A loop phenylalanine, flanked by a glutamate and a glycine, marked one side of the binding site on this bacterial iron-sulfur cluster assembly protein. A second loop, bearing another phenylalanine, a cysteine and a proline, led into a helix on the other side. The binder was a helical miniprotein of 86 residues. All structures and binding changes below came from computation, and none was observed experimentally.

Target sequence: MVDRESLNEIEKQVFDRVITVRDPEFGQTIGSRGLIDEVRVEGDTAYVTYHLTVPFCPDVFALYIGGEIRKKALEVPGIEKAVVRVSGHIHAEALNQKLQEGGG

Starting binder: GYSERDRRLLRRATDILVDIMLAGGGYTEERERARVEVYRELEELNPEAFQAAMSEFFFELREGPFASAAAAKARLLELMEEHFLQ

In silico complex, binder last:
Amino acid sequence: MVDRESLNEIEKQVFDRVITVRDPEFGQTIGSRGLIDEVRVEGDTAYVTYHLTVPFCPDVFALYIGGEIRKKALEVPGIEKAVVRVSGHIHAEALNQKLQEGGG
Amino acid sequence: GYSERDRRLLRRATDILVDIMLAGGGYTEERERARVEVYRELEELNPEAFQAAMSEFFFELREGPFASAAAAKARLLELMEEHFLQ
């Protein structure tokens, strides 16, 4: 779970945007469920790592959430690229490859 | 193949998952536990069928609303039967 107080100004902006993504099943925000594990910004690139509450959640939901996170991160002024990765999923390697290829 | 017990699992999973996704009742620990249980059972039964059925259902759900919860349940069950029972 991310400690917002440890983030710099632009990282806080990224964090505040990505936590508004809604879970497609329950409709709750991923911020309310504590699913964001890391936010880091280097130059114009945001790095966001998230997890799901169930490691065997259908791939389609994991990919949907990752794509929405990427979209929200790119809304932050100064962010031109987003690298979004899922952790803890039984298919994390394959999902992360797809997340990189689709660009969100 | 698939037994009558397996067919009952598909019907129960369909009811639970559609109620979670479409009924608007929101998060509860009971609903989360039910979701986890059916996901585990479906994954154990046939992981490829599980992925295909859920992917197709989610794609259709995002294209537009179903006419009713009953219609959504009928459709997810059809997808489950198609992919699991072949």

Each round altered the working design, meaning the best binder found up to that point.

## Round 1: position 62

The substitution p.Arg62Lys replaced a third-helix arginine that packed against target Tyr64 and hydrogen-bonded to it. My guess from the prediction was that binding stayed about the same, and arginine was retained. Lysine kept the packing without the hydrogen bond, suggesting that this bond contributed little.

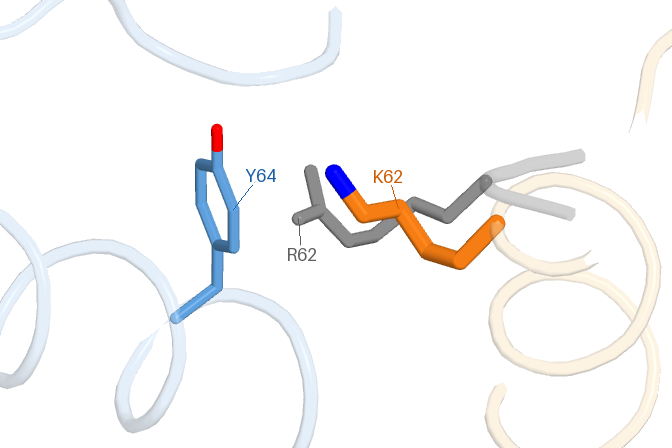
The p.Arg62Lys substitution beside target Tyr64, with the old side chain in gray, the new one in orange and the target in blue. In every panel, a dashed line is a polar contact in that particular model; the discussion ignores those that don't recur across predictions.

## Round 2: position 35

In the second helix, p.Arg35Tyr removed an arginine that formed a salt bridge with target Glu25, packed on Phe26 and hydrogen-bonded to Thr53. The variant's predicted interaction lost a great deal of strength against the working design, and it was discarded. No reliable bound arrangement emerged. A rigid, neutral ring probably could not replace arginine's combination of reach, positive charge and hydrogen-bond donors.

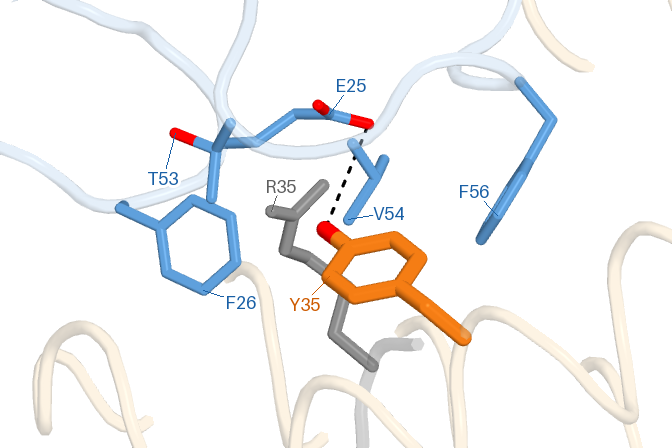
The p.Arg35Tyr substitution with target Glu25, Phe26, Thr53, Val54 and Phe56.

## Round 3: position 50

The substitution p.Phe50Tyr added a hydroxyl to a third-helix ring resting on target Pro58. The modelled interface was plausibly more stable, and this became the working design. Tyr50 kept the proline contact and hydrogen-bonded to the backbone of target Phe56. Elsewhere, binder Arg35 gained packing on target Glu25, and binder Gln51 a further hydrogen bond to Asp59. Loops often leave backbone groups available, and the hydroxyl apparently satisfied one without sacrificing aromatic packing.

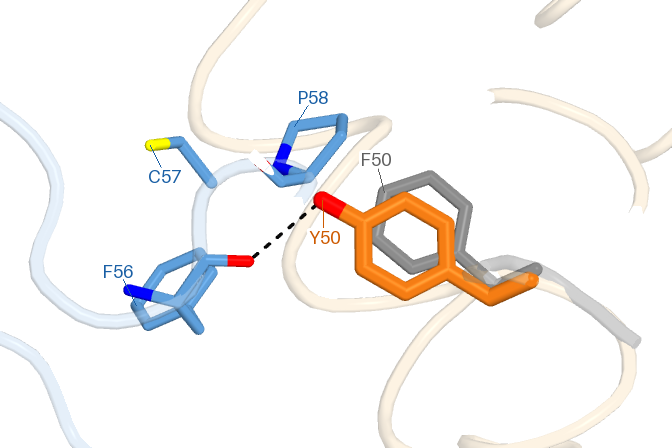
The p.Phe50Tyr substitution with target Phe56, Cys57 and Pro58.

## Round 4: positions 51, 54 and 58

This round combined p.Gln51Phe, p.Met54Leu and p.Phe58Tyr in the third helix. Gln51 had touched target Pro58 and hydrogen-bonded to Asp59, Met54 had packed on Pro58 and Phe61, and Phe58 had lain against Pro24, Val60, Phe61 and Tyr64. Going by the prediction, my guess was that binding weakened sharply, so the set was dropped. The complex could not be modelled with confidence. Phenylalanine could not supply glutamine's hydrogen bonds, but branching at 54 or a hydroxyl at 58 might also have interfered.

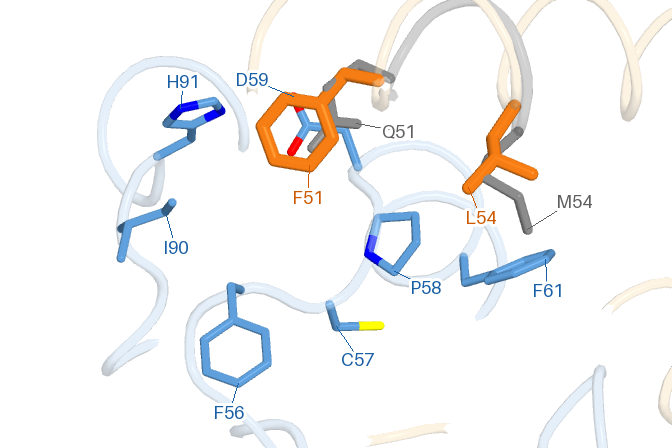
The p.Gln51Phe and p.Met54Leu substitutions near target Pro58, Asp59 and Phe61.

## Round 5: positions 51, 55 and 63

Here p.Gln51Asn shortened the amide beside target Pro58 and Asp59, p.Ser55Ala replaced a serine that only grazed Val60, and p.Glu63Ala removed a charge with no lasting target contact. The variant's computed interaction gained strength over the working design, and all three were carried forward.

Asn51 kept the packing on target Asp59 and the hydrogen bond to its backbone, while losing the other Asp59 bond and the Pro58 contact. Ala55 packed on target Val60, and binder Glu32 lost a hydrogen bond to Thr53. Alanine favors helices and suits a nonpolar neighbor, which may have helped, although no substitution was tested separately.

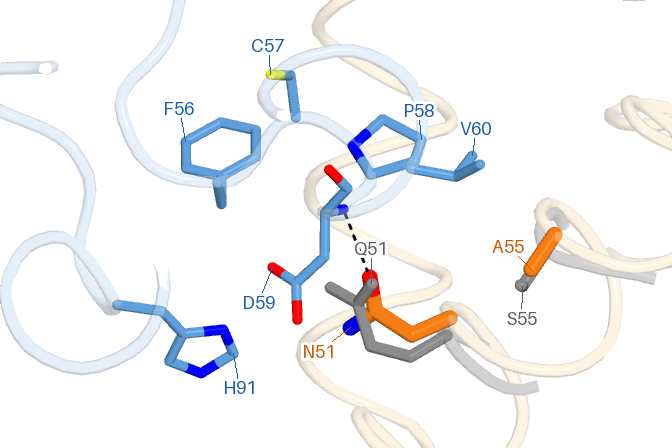
The p.Gln51Asn and p.Ser55Ala substitutions near target Pro58, Asp59 and Val60.

## Round 6: positions 32, 40 and 58

The substitutions were p.Glu32Arg, p.Arg40Lys and p.Phe58Tyr. In the second helix, Glu32 had formed a salt bridge with target Arg33 and Arg40 had packed on Phe56, while Phe58 occupied the patch around Phe61. The predicted interface was plausibly far less stable, and none was kept.

Lys40 and Tyr58 preserved their packing, but Arg32 found no steady partner. Despite some gains elsewhere, binder Ile20, Tyr27 and Arg31 lost contacts with target Glu25, Gln28 and Phe26, respectively. Reversing the charge opposite Arg33 was one likely contributor.

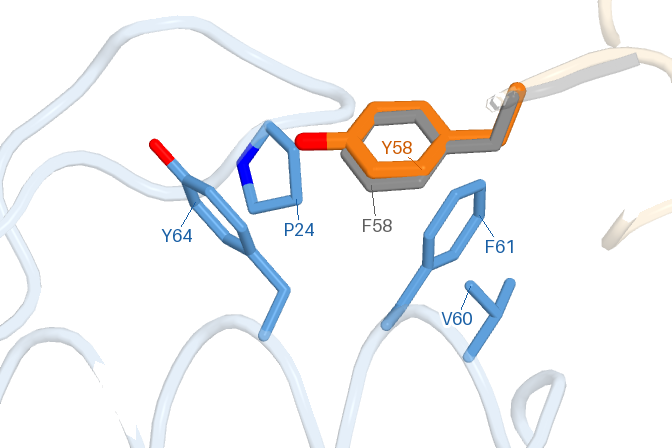
The p.Phe58Tyr substitution with target Pro24, Val60, Phe61 and Tyr64.

## Round 7: positions 20, 21 and 51

Histidines entered through p.Ile20His, p.Met21His and p.Asn51His. In the first helix, Ile20 had packed on target Glu25 and Phe26, and Met21 on Glu25 and Phe61; Asn51 had bonded to the Asp59 backbone. My guess, following the prediction, was that these greatly weakened binding, and they were set aside. The binder had no dependable placement. Polar rings may have fitted poorly where aliphatic chains and a compact amide had sat.

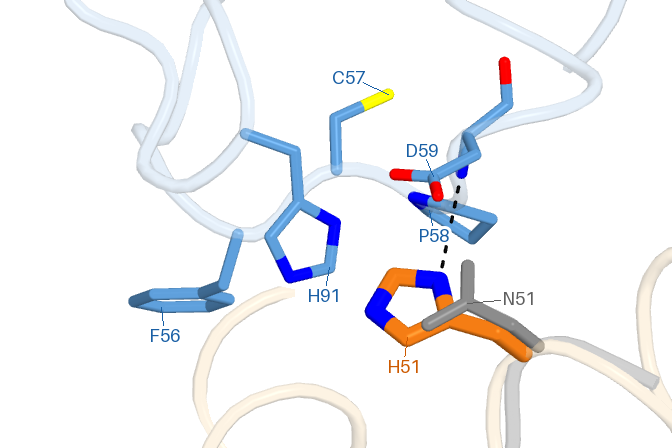
The p.Asn51His substitution near target Pro58, Asp59 and His91.

## Round 8: positions 21, 35 and 55

This round introduced p.Met21Leu, p.Arg35Phe and p.Ala55Phe. Met21 had touched target Glu25 and Phe61, Arg35 had engaged Glu25, Phe26 and Thr53, and Ala55 had rested on Val60. The variant's interaction was predicted to fall far below that of the working design, which stayed in place. Its bound position was uncertain. As in round 2, a ring at 35 could not form the salt bridge, and the bulk at 55 may have added crowding.

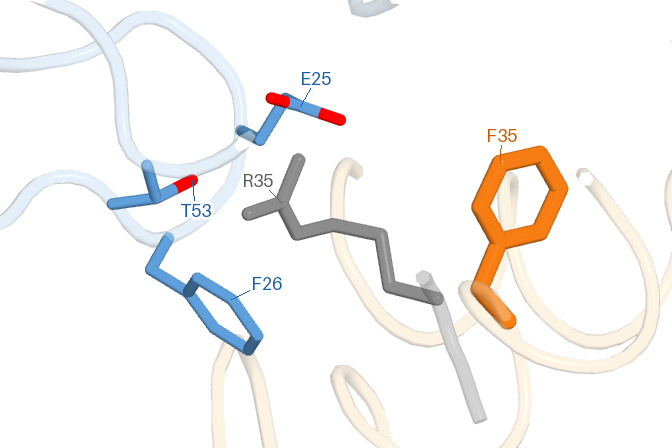
The p.Arg35Phe substitution, overlaid on the working design's pose, with target Glu25, Phe26 and Thr53.

## Round 9: positions 27, 32 and 50

The substitution p.Tyr27Asn replaced a loop residue packed on target Phe26 and Gln28. With it, p.Glu32Asp shortened the partner of target Arg33, and p.Tyr50Trp enlarged the ring that touched Pro58 and bonded to the Phe56 backbone. The computed interface was plausibly less stable, so the set was rejected.

Asn27 retained only target Phe26, Asp32 brushed that ring without forming the salt bridge, and Trp50 kept Pro58 without the hydrogen bond. Binder Arg31 also lost Phe26. New contacts from binder Tyr39 to Cys57 and Glu43 to His91 apparently did not compensate.

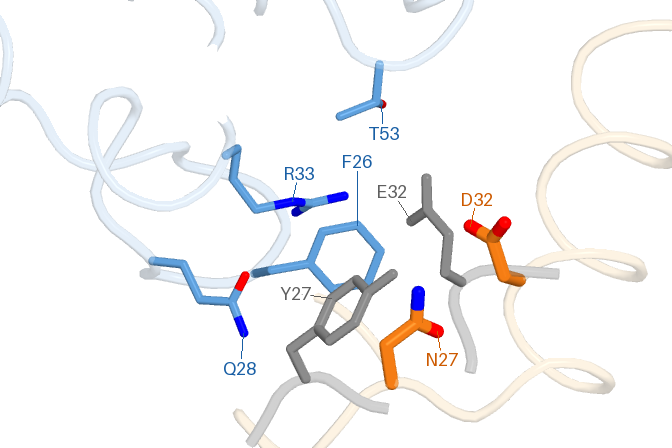
The p.Tyr27Asn and p.Glu32Asp substitutions with target Phe26, Gln28, Arg33 and Thr53.

## Round 10: positions 31, 40 and 58

Here p.Arg31Glu, p.Arg40Lys and p.Phe58Met altered residues that packed on target Phe26, Phe56 and the Phe61 patch, respectively. My guess from the computation was that binding became much weaker, and the working design stood. Lys40 and Met58 kept their predecessors' partners, but Glu31 made no lasting contact. Binder Ile20 and Tyr27 again lost target Glu25 and Gln28. A loosened hold on the Phe26 loop was a possible explanation, though matching contacts at 40 and 58 did not guarantee equally good packing.

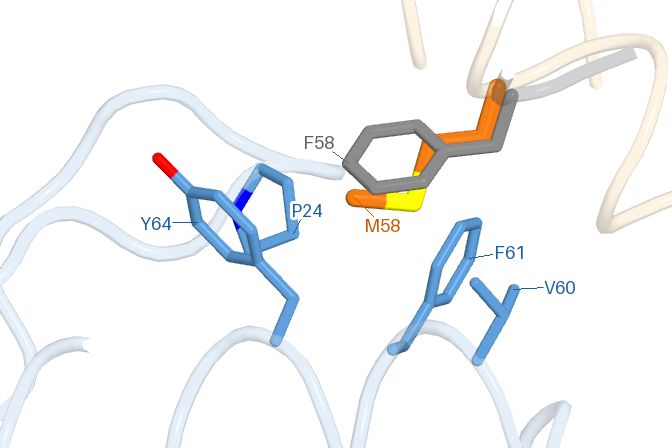
The p.Phe58Met substitution with target Pro24, Val60, Phe61 and Tyr64.

## Round 11: positions 31, 32 and 55

The substitutions p.Arg31Val, p.Glu32Gln and p.Ala55Val changed the binder's contacts with target Phe26, Arg33 and Val60, in that order. The variant's modelled interaction lost much strength against the working design and was not pursued.

Val55 still packed on target Val60, but Val31 no longer held Phe26, and neutral Gln32 only skimmed Phe26, Thr53 and Val54. Binder Tyr27 gained a hydrogen bond to Arg33 while losing Gln28, and Ile20 lost Glu25. Both length at 31 and charge at 32 may have mattered.

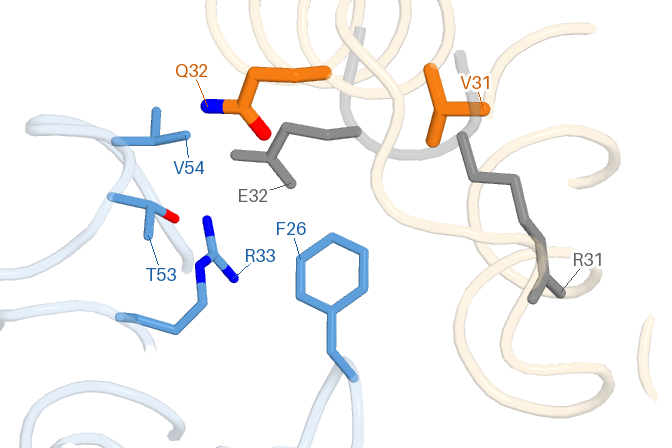
The p.Glu32Gln and p.Arg31Val substitutions with target Phe26, Arg33, Thr53 and Val54.

## Round 12: positions 32, 43 and 85

This round combined p.Glu32Asp, opposite target Arg33, with p.Glu43Pro, where glutamate packed on target Phe56 and Ile90, and p.Leu85Gly, at a fourth-helix position without steady target contact. The interface was plausibly less stable in the prediction, and nothing was adopted.

This time Asp32 kept the salt bridge and packed on target Phe26, while binder Tyr39 added contacts with Val54 and Cys57. Pro43, however, hardly reached Phe56 and lost Ile90. Proline lacks the backbone NH that a helix uses, making it a reasonable suspect.

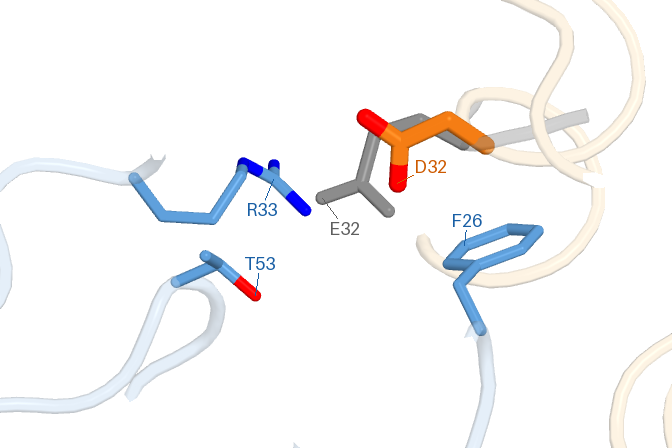
The p.Glu32Asp substitution with target Phe26, Arg33 and Thr53.

## Round 13: position 14

The substitution p.Thr14Ser removed a methyl group from a first-helix residue with no persistent target contact. My guess, based on the prediction, was that binding remained essentially unchanged, and threonine stayed. Serine also found no partner, consistent with a position outside the interface.

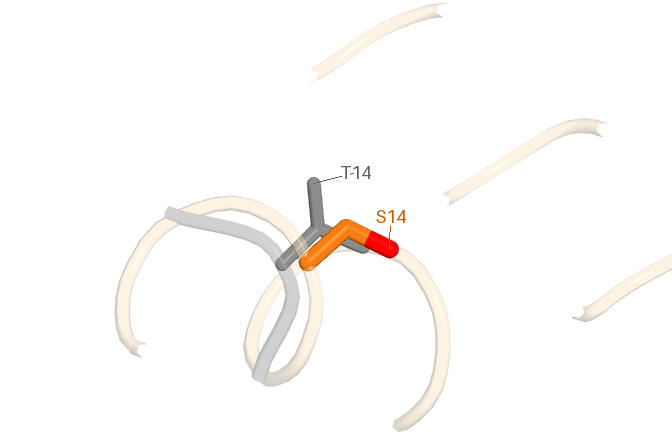
The p.Thr14Ser substitution, with no target residue close enough to draw.

## Round 14: positions 27, 39 and 54

The substitutions were p.Tyr27Trp, p.Tyr39Val and p.Met54Asp. Tyr27 had packed on target Phe26 and Gln28, and Met54 on Pro58 and Phe61. Tyr39, in the second helix, had spanned both target loops, hydrogen-bonding to Glu25 and packing on it, Phe56 and Pro58. The variant's predicted interaction was far weaker than the working design's, so it was abandoned. No trustworthy complex was obtained. Valine probably could not span the loops, and aspartate would have brought charge against a nonpolar surface.

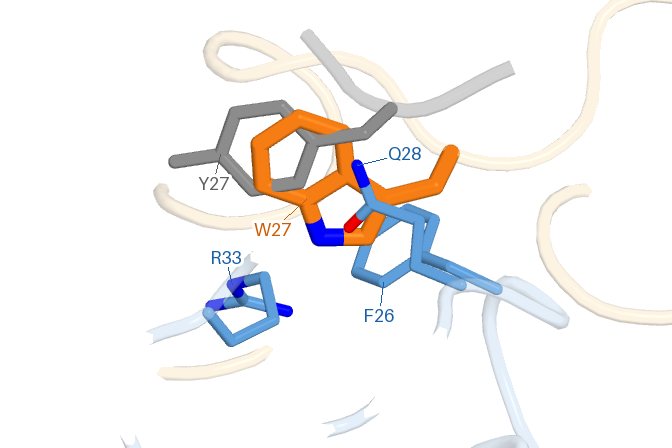
The p.Tyr27Trp substitution, overlaid on the working design's pose, with target Phe26, Gln28 and Arg33.

## Round 15: positions 36, 43 and 82

Here p.Val36Thr altered a second-helix residue packed on target Val54, p.Glu43His replaced the glutamate against Phe56 and Ile90, and p.Glu82Arg reversed a fourth-helix charge with no steady target contact. The modelled interface was plausibly more stable, and all three entered the working design.

Thr36 kept target Val54 and added Phe56, His43 retained both partners, and Arg82 made no lasting contact. Binder Glu32 gained packing on Phe26, and binder Arg35 no longer sat close to the like-charged target Arg33. A histidine ring may have suited Phe56 and Ile90 better than a carboxylate, but the credit could not be divided.

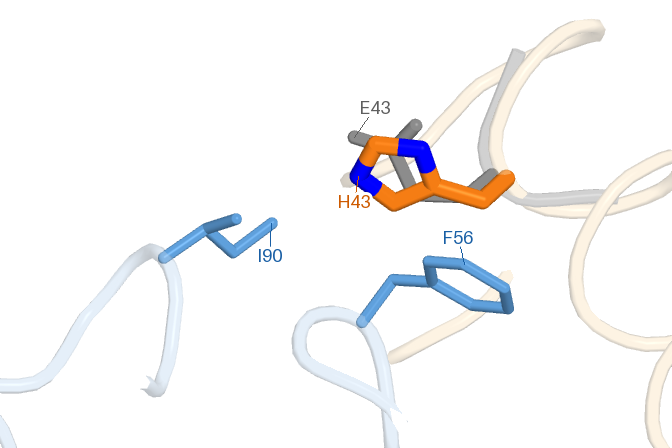
The p.Glu43His substitution with target Phe56 and Ile90.

## Round 16: position 85

The substitution p.Leu85Gly was tried alone, at a leucine that had no steady hold on the target. My guess from the model was that binding was about the same, and leucine remained. Glycine made no lasting contact either. This suggested that the decline in round 12 came from the other substitutions.

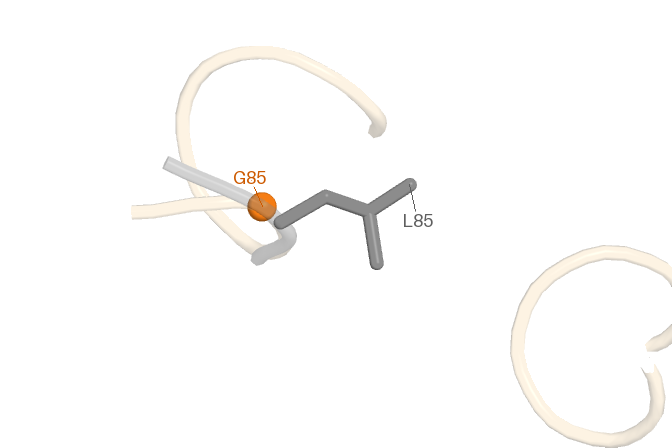
The p.Leu85Gly substitution, with no target residue near enough to show.

## Round 17: positions 14, 25 and 47

This round joined p.Thr14Ser, p.Gly25Glu in a binder loop and p.Pro47Ser in the third helix. None of the original residues touched the target consistently. The variant's computed interaction roughly kept the strength of the working design, which was not replaced. Ser47 just grazed target His91 and the others remained unengaged, so these positions seemed tolerant.

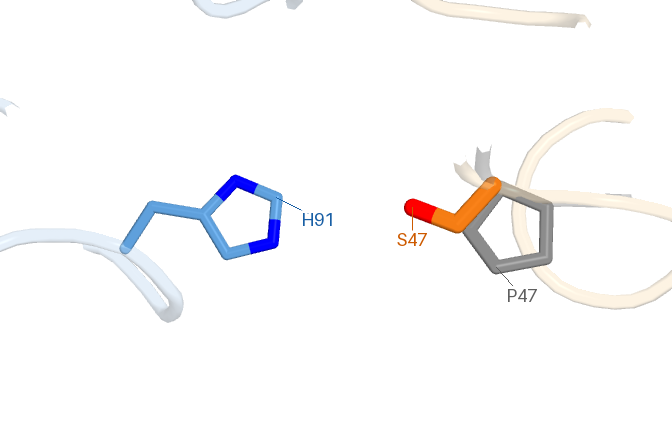
The p.Pro47Ser substitution beside target His91.

## Round 18: positions 20, 54 and 62

The substitutions were p.Ile20Pro, p.Met54Gln and p.Arg62Lys. Ile20 had packed on target Glu25 and Phe26, Met54 on Pro58 and Phe61, and Arg62 on Tyr64. The predicted interface was plausibly less stable, and the set was declined.

Pro20 retained only target Phe26, Gln54 only Pro58, and Lys62 scarcely reached Tyr64. Binder Met21 gained a backbone hydrogen bond with target Glu25, but Arg31 and Arg35 lost packing on Phe26 and Glu25, respectively. Since lysine at 62 had been tolerated in round 1, the helical proline and polar glutamine were the likelier causes.

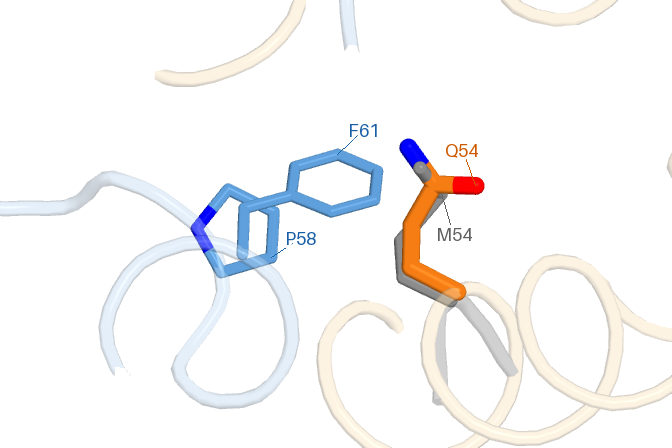
The p.Met54Gln substitution with target Pro58 and Phe61.

## The resulting design

The best design overall came from round 15 and carried p.Val36Thr, p.Glu43His, p.Phe50Tyr, p.Gln51Asn, p.Ser55Ala, p.Glu63Ala and p.Glu82Arg. Its interface was modelled confidently, and its predicted binding was far better than at the start.

Final binder: GYSERDRRLLRRATDILVDIMLAGGGYTEERERARTEVYRELHELNPEAYNAAMAEFFFELRAGPFASAAAAKARLLELMERHFLQ

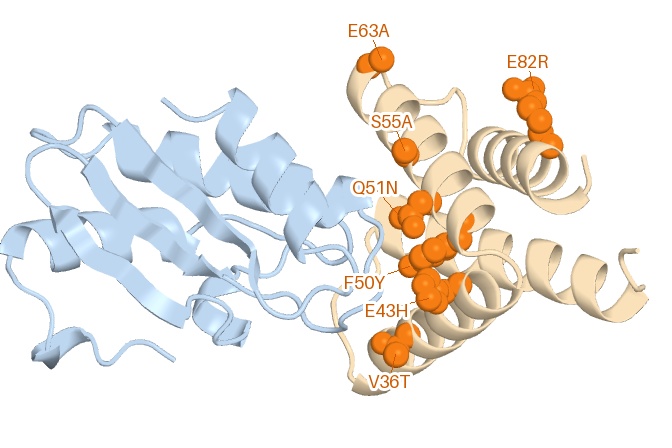
The whole final complex, with the target in pale blue, the binder in pale orange and side chains that differ from the start as orange spheres.

## What the target favored

Around target Phe26, the predictions favored packing from binder Ile20, Tyr27 and Arg31, together with complementary charges: binder Arg35 for target Glu25 and binder Glu32 for target Arg33. Binder Tyr39 linked that loop to target Phe56 and Pro58.

Along the second target loop, they favored an aromatic ring with a hydroxyl at binder position 50 and a compact amide at 51, both bonding to the target backbone. Binder Thr36, Arg40 and His43 covered target Phe56. The surface around target Val60 and Phe61 suited nonpolar side chains, namely binder Met21, Met54, Phe58 and a small Ala55. Positions 14, 25, 47, 62 and 85 tolerated the changes tried.

The predictions argued against rings at binder position 35, losing the negative charge at 32, shortening 31 or 39, polar residues at 54, and prolines at helical contact positions. Only p.Phe50Tyr and p.Arg35Tyr shifted predicted binding as lone substitutions, so the other preferences remained inferences from contacts and grouped changes.